# A minibinder against a bleomycin resistance protein

The target was a bleomycin resistance protein from the PVC group of bacteria.

Target sequence: MPSPRLTSSASVLLVRDVVTAANHYRDALGFTYERFWGEPPDFVILKRDGLHLMLTLAPRGTAIVPHWQVKSGMWNVYFWVNDVDALFAEFQQRGAKIDYGLGNKPYGVREFGVQDLDGYDLGFGQVR

Starting binder: QTKIERVQEFIKQMEAEVKELAKQLEEAEKAGDKEKAKKVKKELEEAEVLGQKAYFYLDYLQELERQQ

Computed backbone of the complex, before any changes:
Amino acid sequence: MPSPRLTSSASVLLVRDVVTAANHYRDALGFTYERFWGEPPDFVILKRDGLHLMLTLAPRGTAIVPHWQVKSGMWNVYFWVNDVDALFAEFQQRGAKIDYGLGNKPYGVREFGVQDLDGYDLGFGQVR
Amino acid sequence: QTKIERVQEFIKQMEAEVKELAKQLEEAEKAGDKEKAKKVKKELEEAEVLGQKAYFYLDYLQELERQQ
Repeated sequence: MPSPRLTSSASVLLVRDVVTAANHYRDALGFTYERFWGEPPDFVILKRDGLHLMLTLAPRGTAIVPHWQVKSGMWNVYFWVNDVDALFAEFQQRGAKIDYGLGNKPYGVREFGVQDLDGYDLGFGQVR
Repeated sequence: QTKIERVQEFIKQMEAEVKELAKQLEEAEKAGDKEKAKKVKKELEEAEVLGQKAYFYLDYLQELERQQ
């Protein structure tokens, strides 16, 4: 008897402007999207390499507080990567905002971080 | 030394650092030294985050090993 299994996951981030943020993820981080939802647009599903990331419009008057602002150094999102050196080079060519550069952790992880338009930190790492 | 062993060693170091900083924070608060308490609290938070990242890396490395 097969056990039920989770088959995927996706995070949701509050953003100041869904269209502007989605285009940044597309241009700087290589995500794609097929459409915006809502009128005016208030939701988008970003996709890359079979992974999903959703953006939802922050309600008017809502403060967006990325985790690093309240817990120093903490990401909002993390991705394990099959070739972190190649991804870093790709992001540099695309003009991503590098939060911290590609480097080796003493425990065998090679990693870099970027910051998106709303200030969220995203980490990208590979076990080496 | 394996990658798992290196992360475990780092975790041990970070846990010791967190324990020491927590003691320093308690001492600063008892002494009413608000500036030192603020500084140590920030250092403690940073150490805790580094430890949590190391927990995350350890879990990932252990999961990869189990898949073999």

All structures and binding outcomes here are computed predictions, and none was measured in an assay.

## Around the target's aromatic residues

The first candidate was K3Y+Y57F. Versus the template (the best design so far, here the starting binder), it was predicted to bind far worse. The binder's K3 had lain against the target's V127 and R128, hydrogen bonding to the R128 backbone. Its Y57 had contacted the target's W75, W80, Y107 and V109 and hydrogen bonded to E111, which phenylalanine, lacking the hydroxyl, cannot do. No reliable complex emerged, so neither substitution could be singled out.

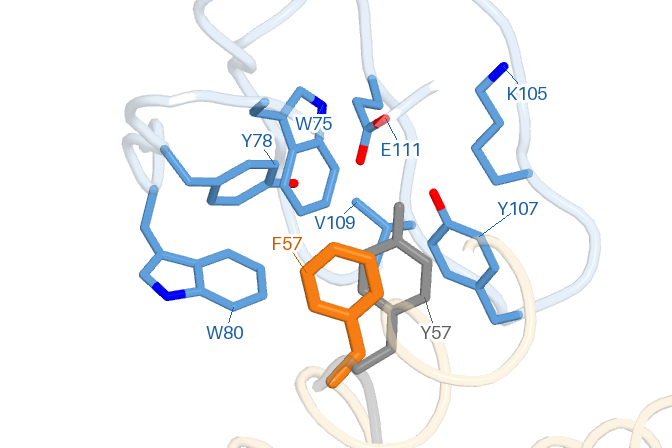
Y57F near the target's W75, W80, Y107, V109 and E111, with the old side chain gray, the new one orange and target residues blue. These views use one predicted model apiece and draw its polar contacts as dashes; only those that persist from model to model count as bonds in the text.

The F10Y+Y60H+L64M variant was predicted to bind about as well as the template, which stayed in place. Binder position 10 still rested on the target's Y107. H60 gave up the tyrosine's contact with the target's V127 but hydrogen bonded to W80, while M64 reached V127 more fully than leucine had. These small exchanges may have offset one another.

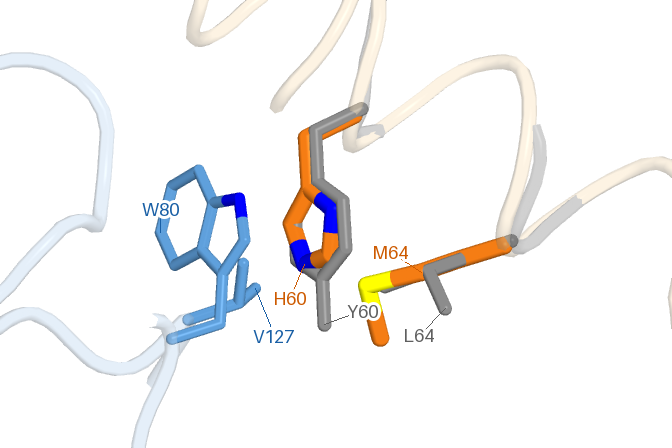
Y60H and L64M beside the target's W80 and V127.

Next came F56N+Y57A, a predicted improvement that became the new template. Both substitutions removed aromatic rings. N56 kept only the target's W80, losing W75 and Y78, and A57 kept only Y107, losing the E111 hydrogen bond as well. In return, the binder's L50, K53 and A54 all met the target's Y107, although K3 left V127 and V7 left Y107. The rings had perhaps held the binder's second helix away from Y107: a side chain with many contacts can still keep its neighbors from fitting.

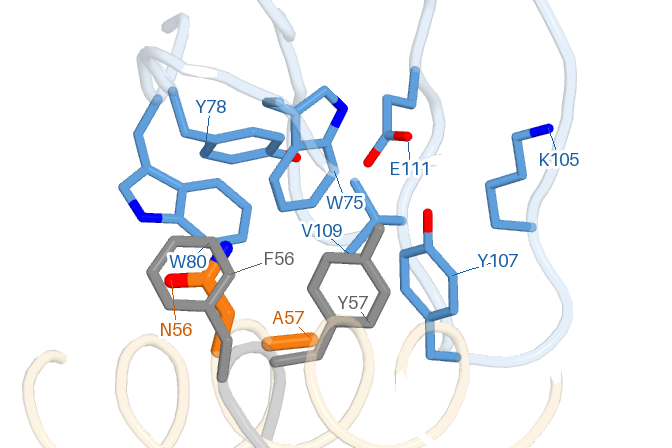
F56N and Y57A facing the target's W75, Y78, W80, Y107, V109 and E111.

With L50V+Y60V, the predicted verdict was impairment, and the pair was dropped. V50 only grazed the target's Y107, which leucine had covered, and V60 kept W80 but lost V127. The binder's K3 also lost its hydrogen bond to the target's R128. Valine is short and less suited to a helix than leucine, so reach or helix stability may have suffered.

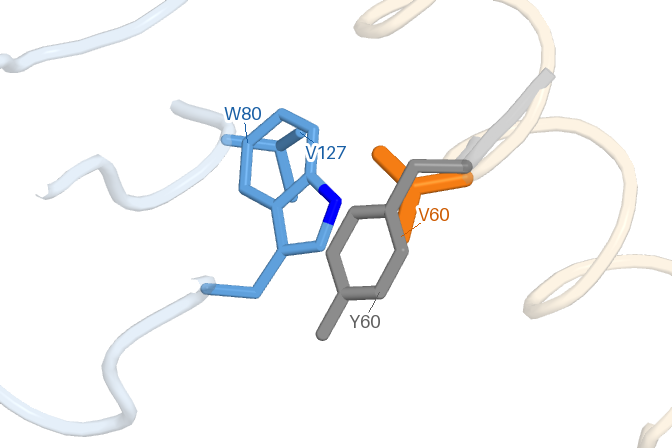
Y60V beside the target's W80 and V127.

## The binder's N-terminus and second helix

K3A+E48H made for a worse binder in the prediction. A3 had little contact with the target's R128 and no hydrogen bond to it, and the binder's N56 slipped off the target's W80. H48 only brushed the target's K71, as glutamate had, but gave up a negative charge near that lysine. Either substitution could have contributed.

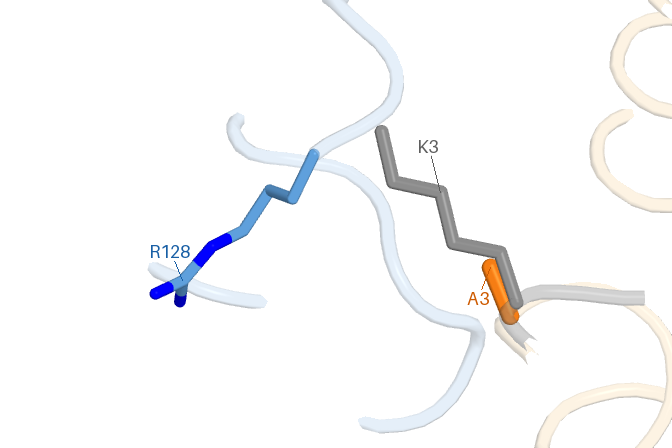
K3A next to the target's R128.

For K3Y+E45W, the takeaway was that predicted binding deteriorated sharply. Yet contacts were added: Y3 lay against the target's G108 and R128 and hydrogen bonded to both backbones, W45 reached V70 as well as K71, and the binder's E48 also met K71. These gains did not explain the outcome, a reminder that more contacts need not mean a better fit.

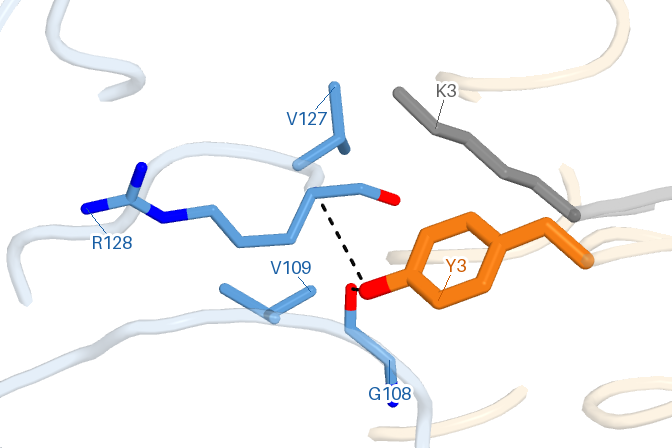
K3Y among the target's G108, V109, V127 and R128.

Versus the template, K3R+K53V was predicted to bind far worse, and its placement on the target was uncertain. Arginine preserved the charge of the binder's K3, which had hydrogen bonded to the target's R128. K53V was more drastic. That lysine had laid its hydrocarbon stem against the target's W75 and Y107 and hydrogen bonded to the G73 backbone, and a valine side chain has neither the reach nor a hydrogen bond donor. K53V was the likelier cause, though it was not isolated.

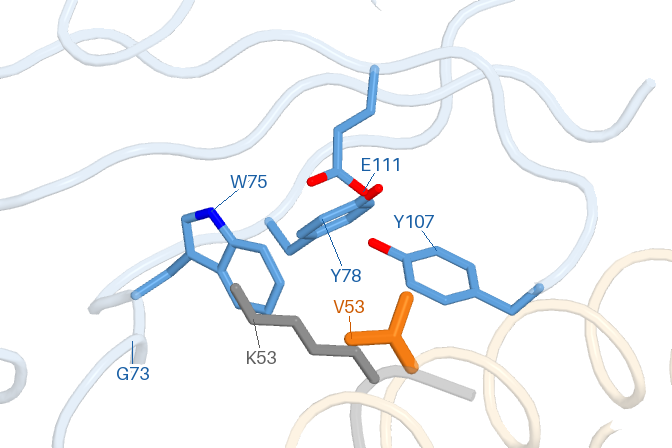
K53V near the target's G73, W75, Y78, Y107 and E111.

## Along the binder's helices

The A54G variant was expected to bind about as well as the template and was not carried forward. Removing the methyl group left binder position 54 scarcely touching the target's Y107. That contact apparently mattered little, perhaps because neighboring binder residues also covered the ring.

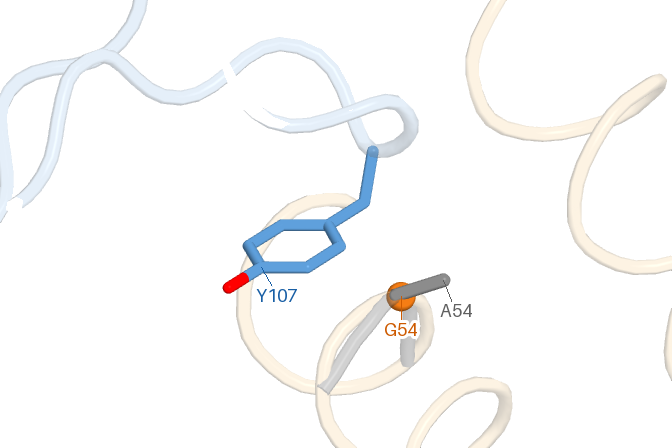
A54G beside the target's Y107.

N56I+Y60F+L61V was a predicted regression from the template. I56 regained the target's W75 and Y78 alongside W80, F60 kept W80 and V127, and V61 kept V127. The binder's E45 also met the target's S72. The contacts offered no clear cause, but making positions 56 and 60 more hydrophobic had not paid off in this combination.

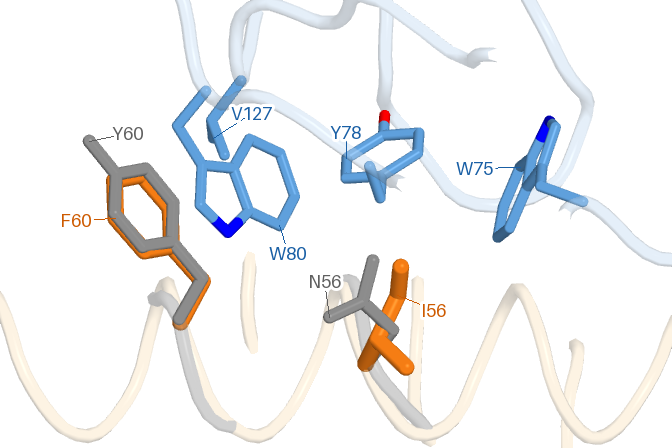
N56I and Y60F facing the target's W75, Y78, W80 and V127.

With K3R+V18A+Q52I, the predicted verdict was improvement, and this candidate became the template. I52 settled against the target's M74, which glutamine had only skimmed, a natural pairing of nonpolar side chains. R3 stayed on the target's R128 without the backbone hydrogen bond, and position 18 had no lasting target contact before or after. The binder's A57 eased away from the target's Y107. I52 was a plausible source of the gain, but the credit belonged to the trio. Tolerance of R3 here also strengthened the earlier suspicion of K53V.

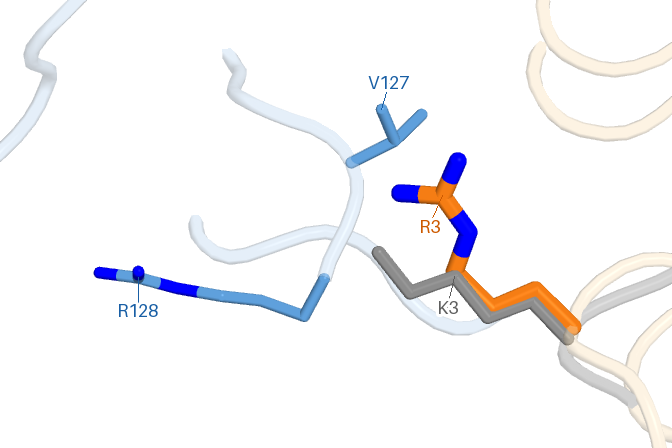
K3R beside the target's V127 and R128.

R3Y+L50W made for a far worse predicted binder, with no dependable bound structure. The binder's R3 had rested on the target's R128, and its L50 on Y107. Tryptophan may have been too bulky for the leucine's place. However, every candidate with Y3 had also fared very badly, each with a different partner substitution, so both remained suspect.

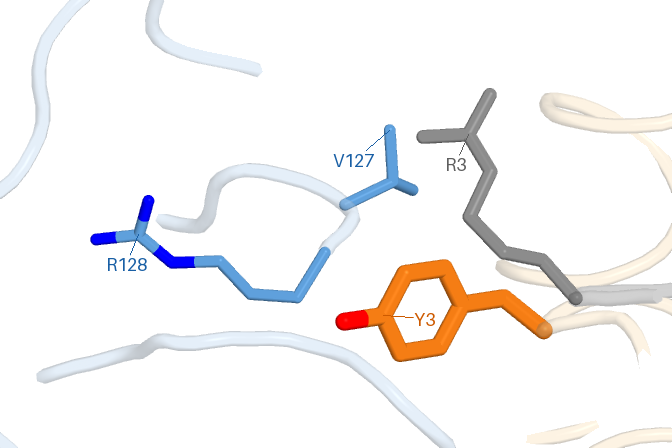
R3Y near the target's V127 and R128, with the variant laid onto the earlier design's pose.

## Facing the target's W80, V109 and V127

The takeaway for A57V was that predicted binding deteriorated. Alanine had only lightly touched the target's W80, Y107 and V109. Valine pressed against them all, and the binder's A54 lost Y107. Since losing that contact had cost little in A54G, the likelier inference was that even a modestly larger side chain at 57 disturbed the seating of the helix.

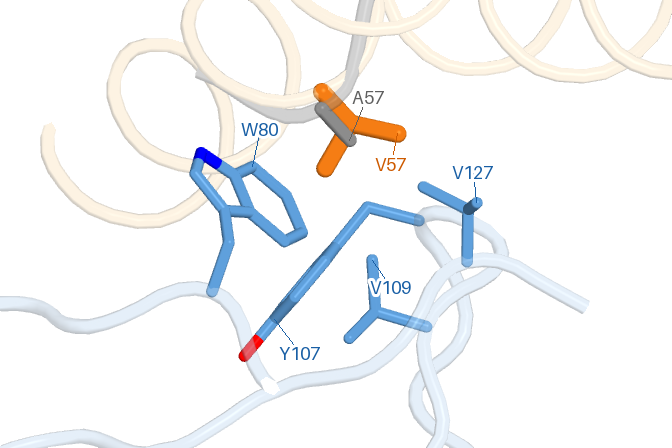
A57V among the target's W80, Y107, V109 and V127.

Versus the template, N56Y+A57K+L61F was predicted to bind far worse and gave no trustworthy complex. All three substitutions added bulk: at N56 beside the target's W80, at A57 near W80, Y107 and V109, and at L61 against V127. Crowding was a reasonable guess, as was the cost of burying lysine's charge, but their shares could not be separated.

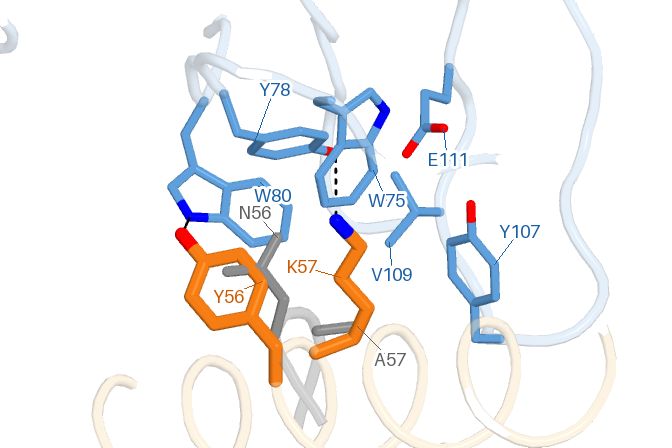
N56Y and A57K facing the target's W75, Y78, W80, Y107, V109 and E111.

The A57Y variant, which restored the starting residue, was predicted to bind far worse. Tyrosine spread over the target's W80, Y107, G108, V109 and V127 and hydrogen bonded to the G108 backbone, while the binder's N56 lost W80. It did not recover its original contacts with the target's W75 and E111. In this template, the penalty grew with size from valine to tyrosine, suggesting that position 57 had little room to spare.

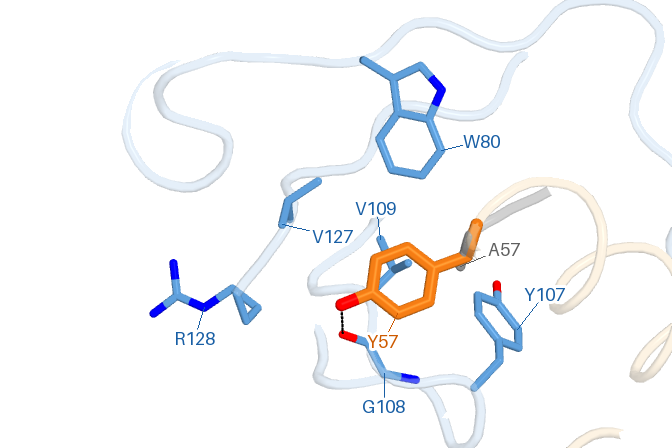
A57Y among the target's W80, Y107, G108, V109, V127 and R128.

Y60K came next, a predicted improvement that was adopted as the template. Lysine touched the target's W80 and V127, just as tyrosine had, and farther along the helix the binder's E45 gained a hydrogen bond to the target's S72 backbone. Lysine's flexible stem can lie along a nonpolar surface while its charge stays in water or interacts with a tryptophan ring. That may have allowed a better fit, although the contacts did not establish the mechanism.

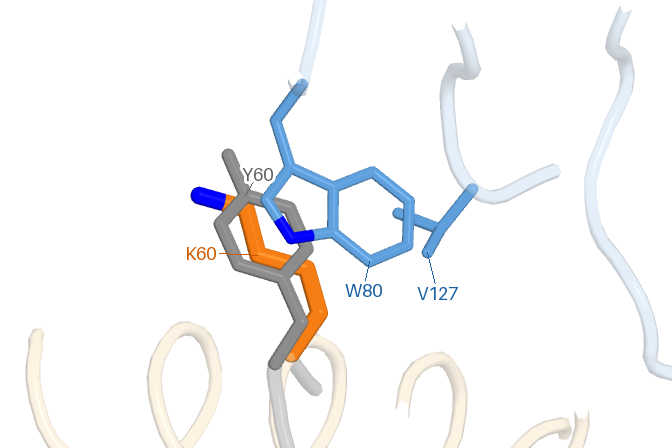
Y60K beside the target's W80 and V127.

## The target's K71 loop and the binder's periphery

With E45D+K60V, the predicted verdict was severe impairment. The shorter D45 formed a salt bridge with the target's K71 and touched S72, as did the binder's E46, but the S72 backbone hydrogen bond disappeared. V60 retained the target's W80 and V127 without lysine's charge, and the binder's I52 left the target's M74. The salt bridge evidently did not compensate, though the blame could not be divided between the substitutions.

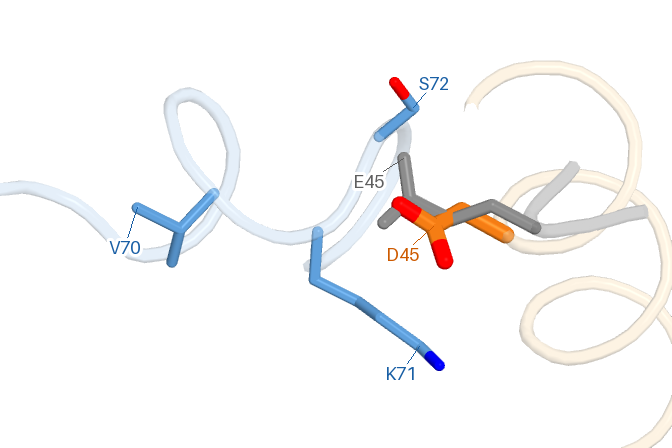
E45D beside the target's V70, K71 and S72.

E48R+N56S made for a worse binder by prediction. R48 lost glutamate's faint contact with the target's K71, possibly through charge repulsion. S56 hardly reached the target's W80, whereas asparagine in this template had rested on both Y78 and W80. The binder also lost the E45 hydrogen bond to the target's S72 and the I52 contact with M74, suggesting a wider loosening.

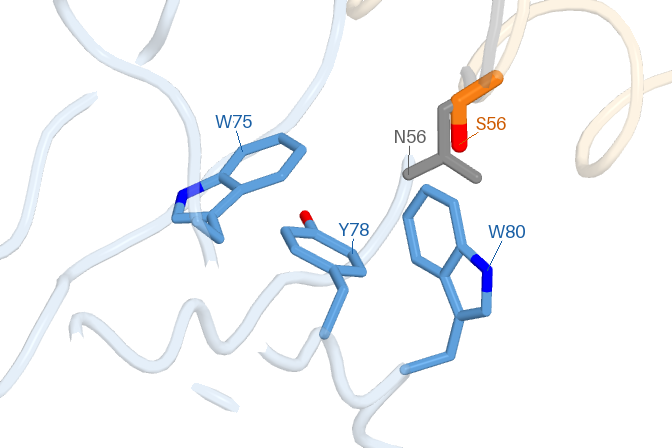
N56S facing the target's W75, Y78 and W80.

For K30S, the takeaway was that predicted binding held roughly steady, and the template was kept. Neither lysine nor serine at this position in the binder's first helix made lasting contact with the target, which fitted the lack of effect.

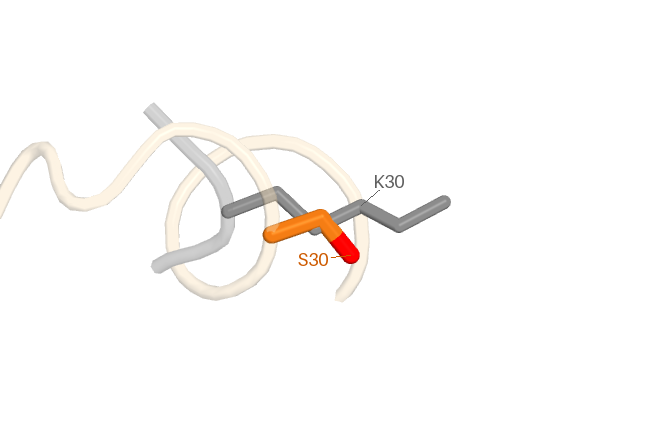
K30S, with no target residue close enough to be drawn.

Versus the template, E45F was predicted to bind worse. Glutamate had lain against the target's K71 and hydrogen bonded to the S72 backbone, whereas phenylalanine merely grazed V70. The binder's E48 picked up a salt bridge with K71, but this did not offset the loss. The loop seemed better served by glutamate's combination of length and polarity.

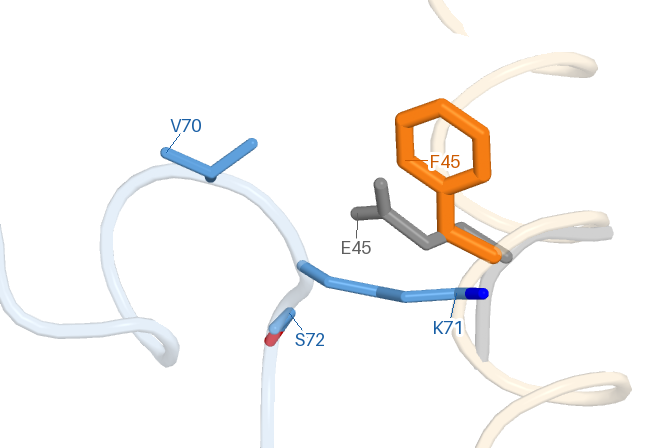
E45F beside the target's V70, K71 and S72.

## What this target wants from a binder

The best design overall carried K3R+V18A+Q52I+F56N+Y57A+Y60K. It was predicted to bind far better than the starting binder, with a confidently modelled interface.

Final binder: QTRIERVQEFIKQMEAEAKELAKQLEEAEKAGDKEKAKKVKKELEEAEVLGIKAYNALDKLQELERQQ

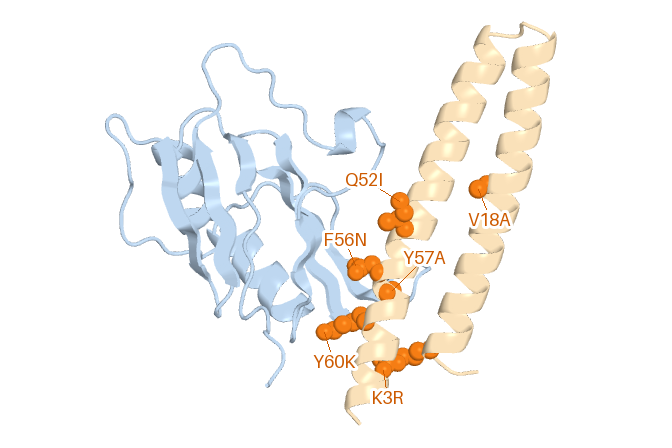
The whole final complex, with the target pale blue, the binder pale orange and the side chains that differ from the start as orange spheres.

The predictions favored a binder whose second helix fitted closely against the target's aromatic surface. The clearest evidence from single substitutions supported alanine at binder position 57 beside the target's Y107, lysine at 60 across W80 and V127, and glutamate at 45 against K71 and S72.

Other preferences rested on combined substitutions. They favored a long hydrogen bond donor at binder position 53, where lysine spanned the target's G73, W75 and Y107, and a medium-sized polar residue at 56, where asparagine met Y78 and W80. Aliphatic side chains suited binder positions 50, 52 and 61, facing the target's Y107, M74 and V127 respectively. The binder's V49, never varied, lay against the target's K71, G73 and M74. From the first helix, F10 covered the target's P106 and Y107, and a long basic residue at 3 lay along R128.

The predictions argued most firmly against enlarging binder position 57 in the improved helix or putting an aromatic ring at 45. Less conclusively, they disfavored tyrosine at 3, valine at 53 or 60, and either valine or tryptophan at 50. Added contacts and salt bridges repeatedly accompanied worse predicted binding, so each side chain was best judged by how well it let the rest of the binder fit.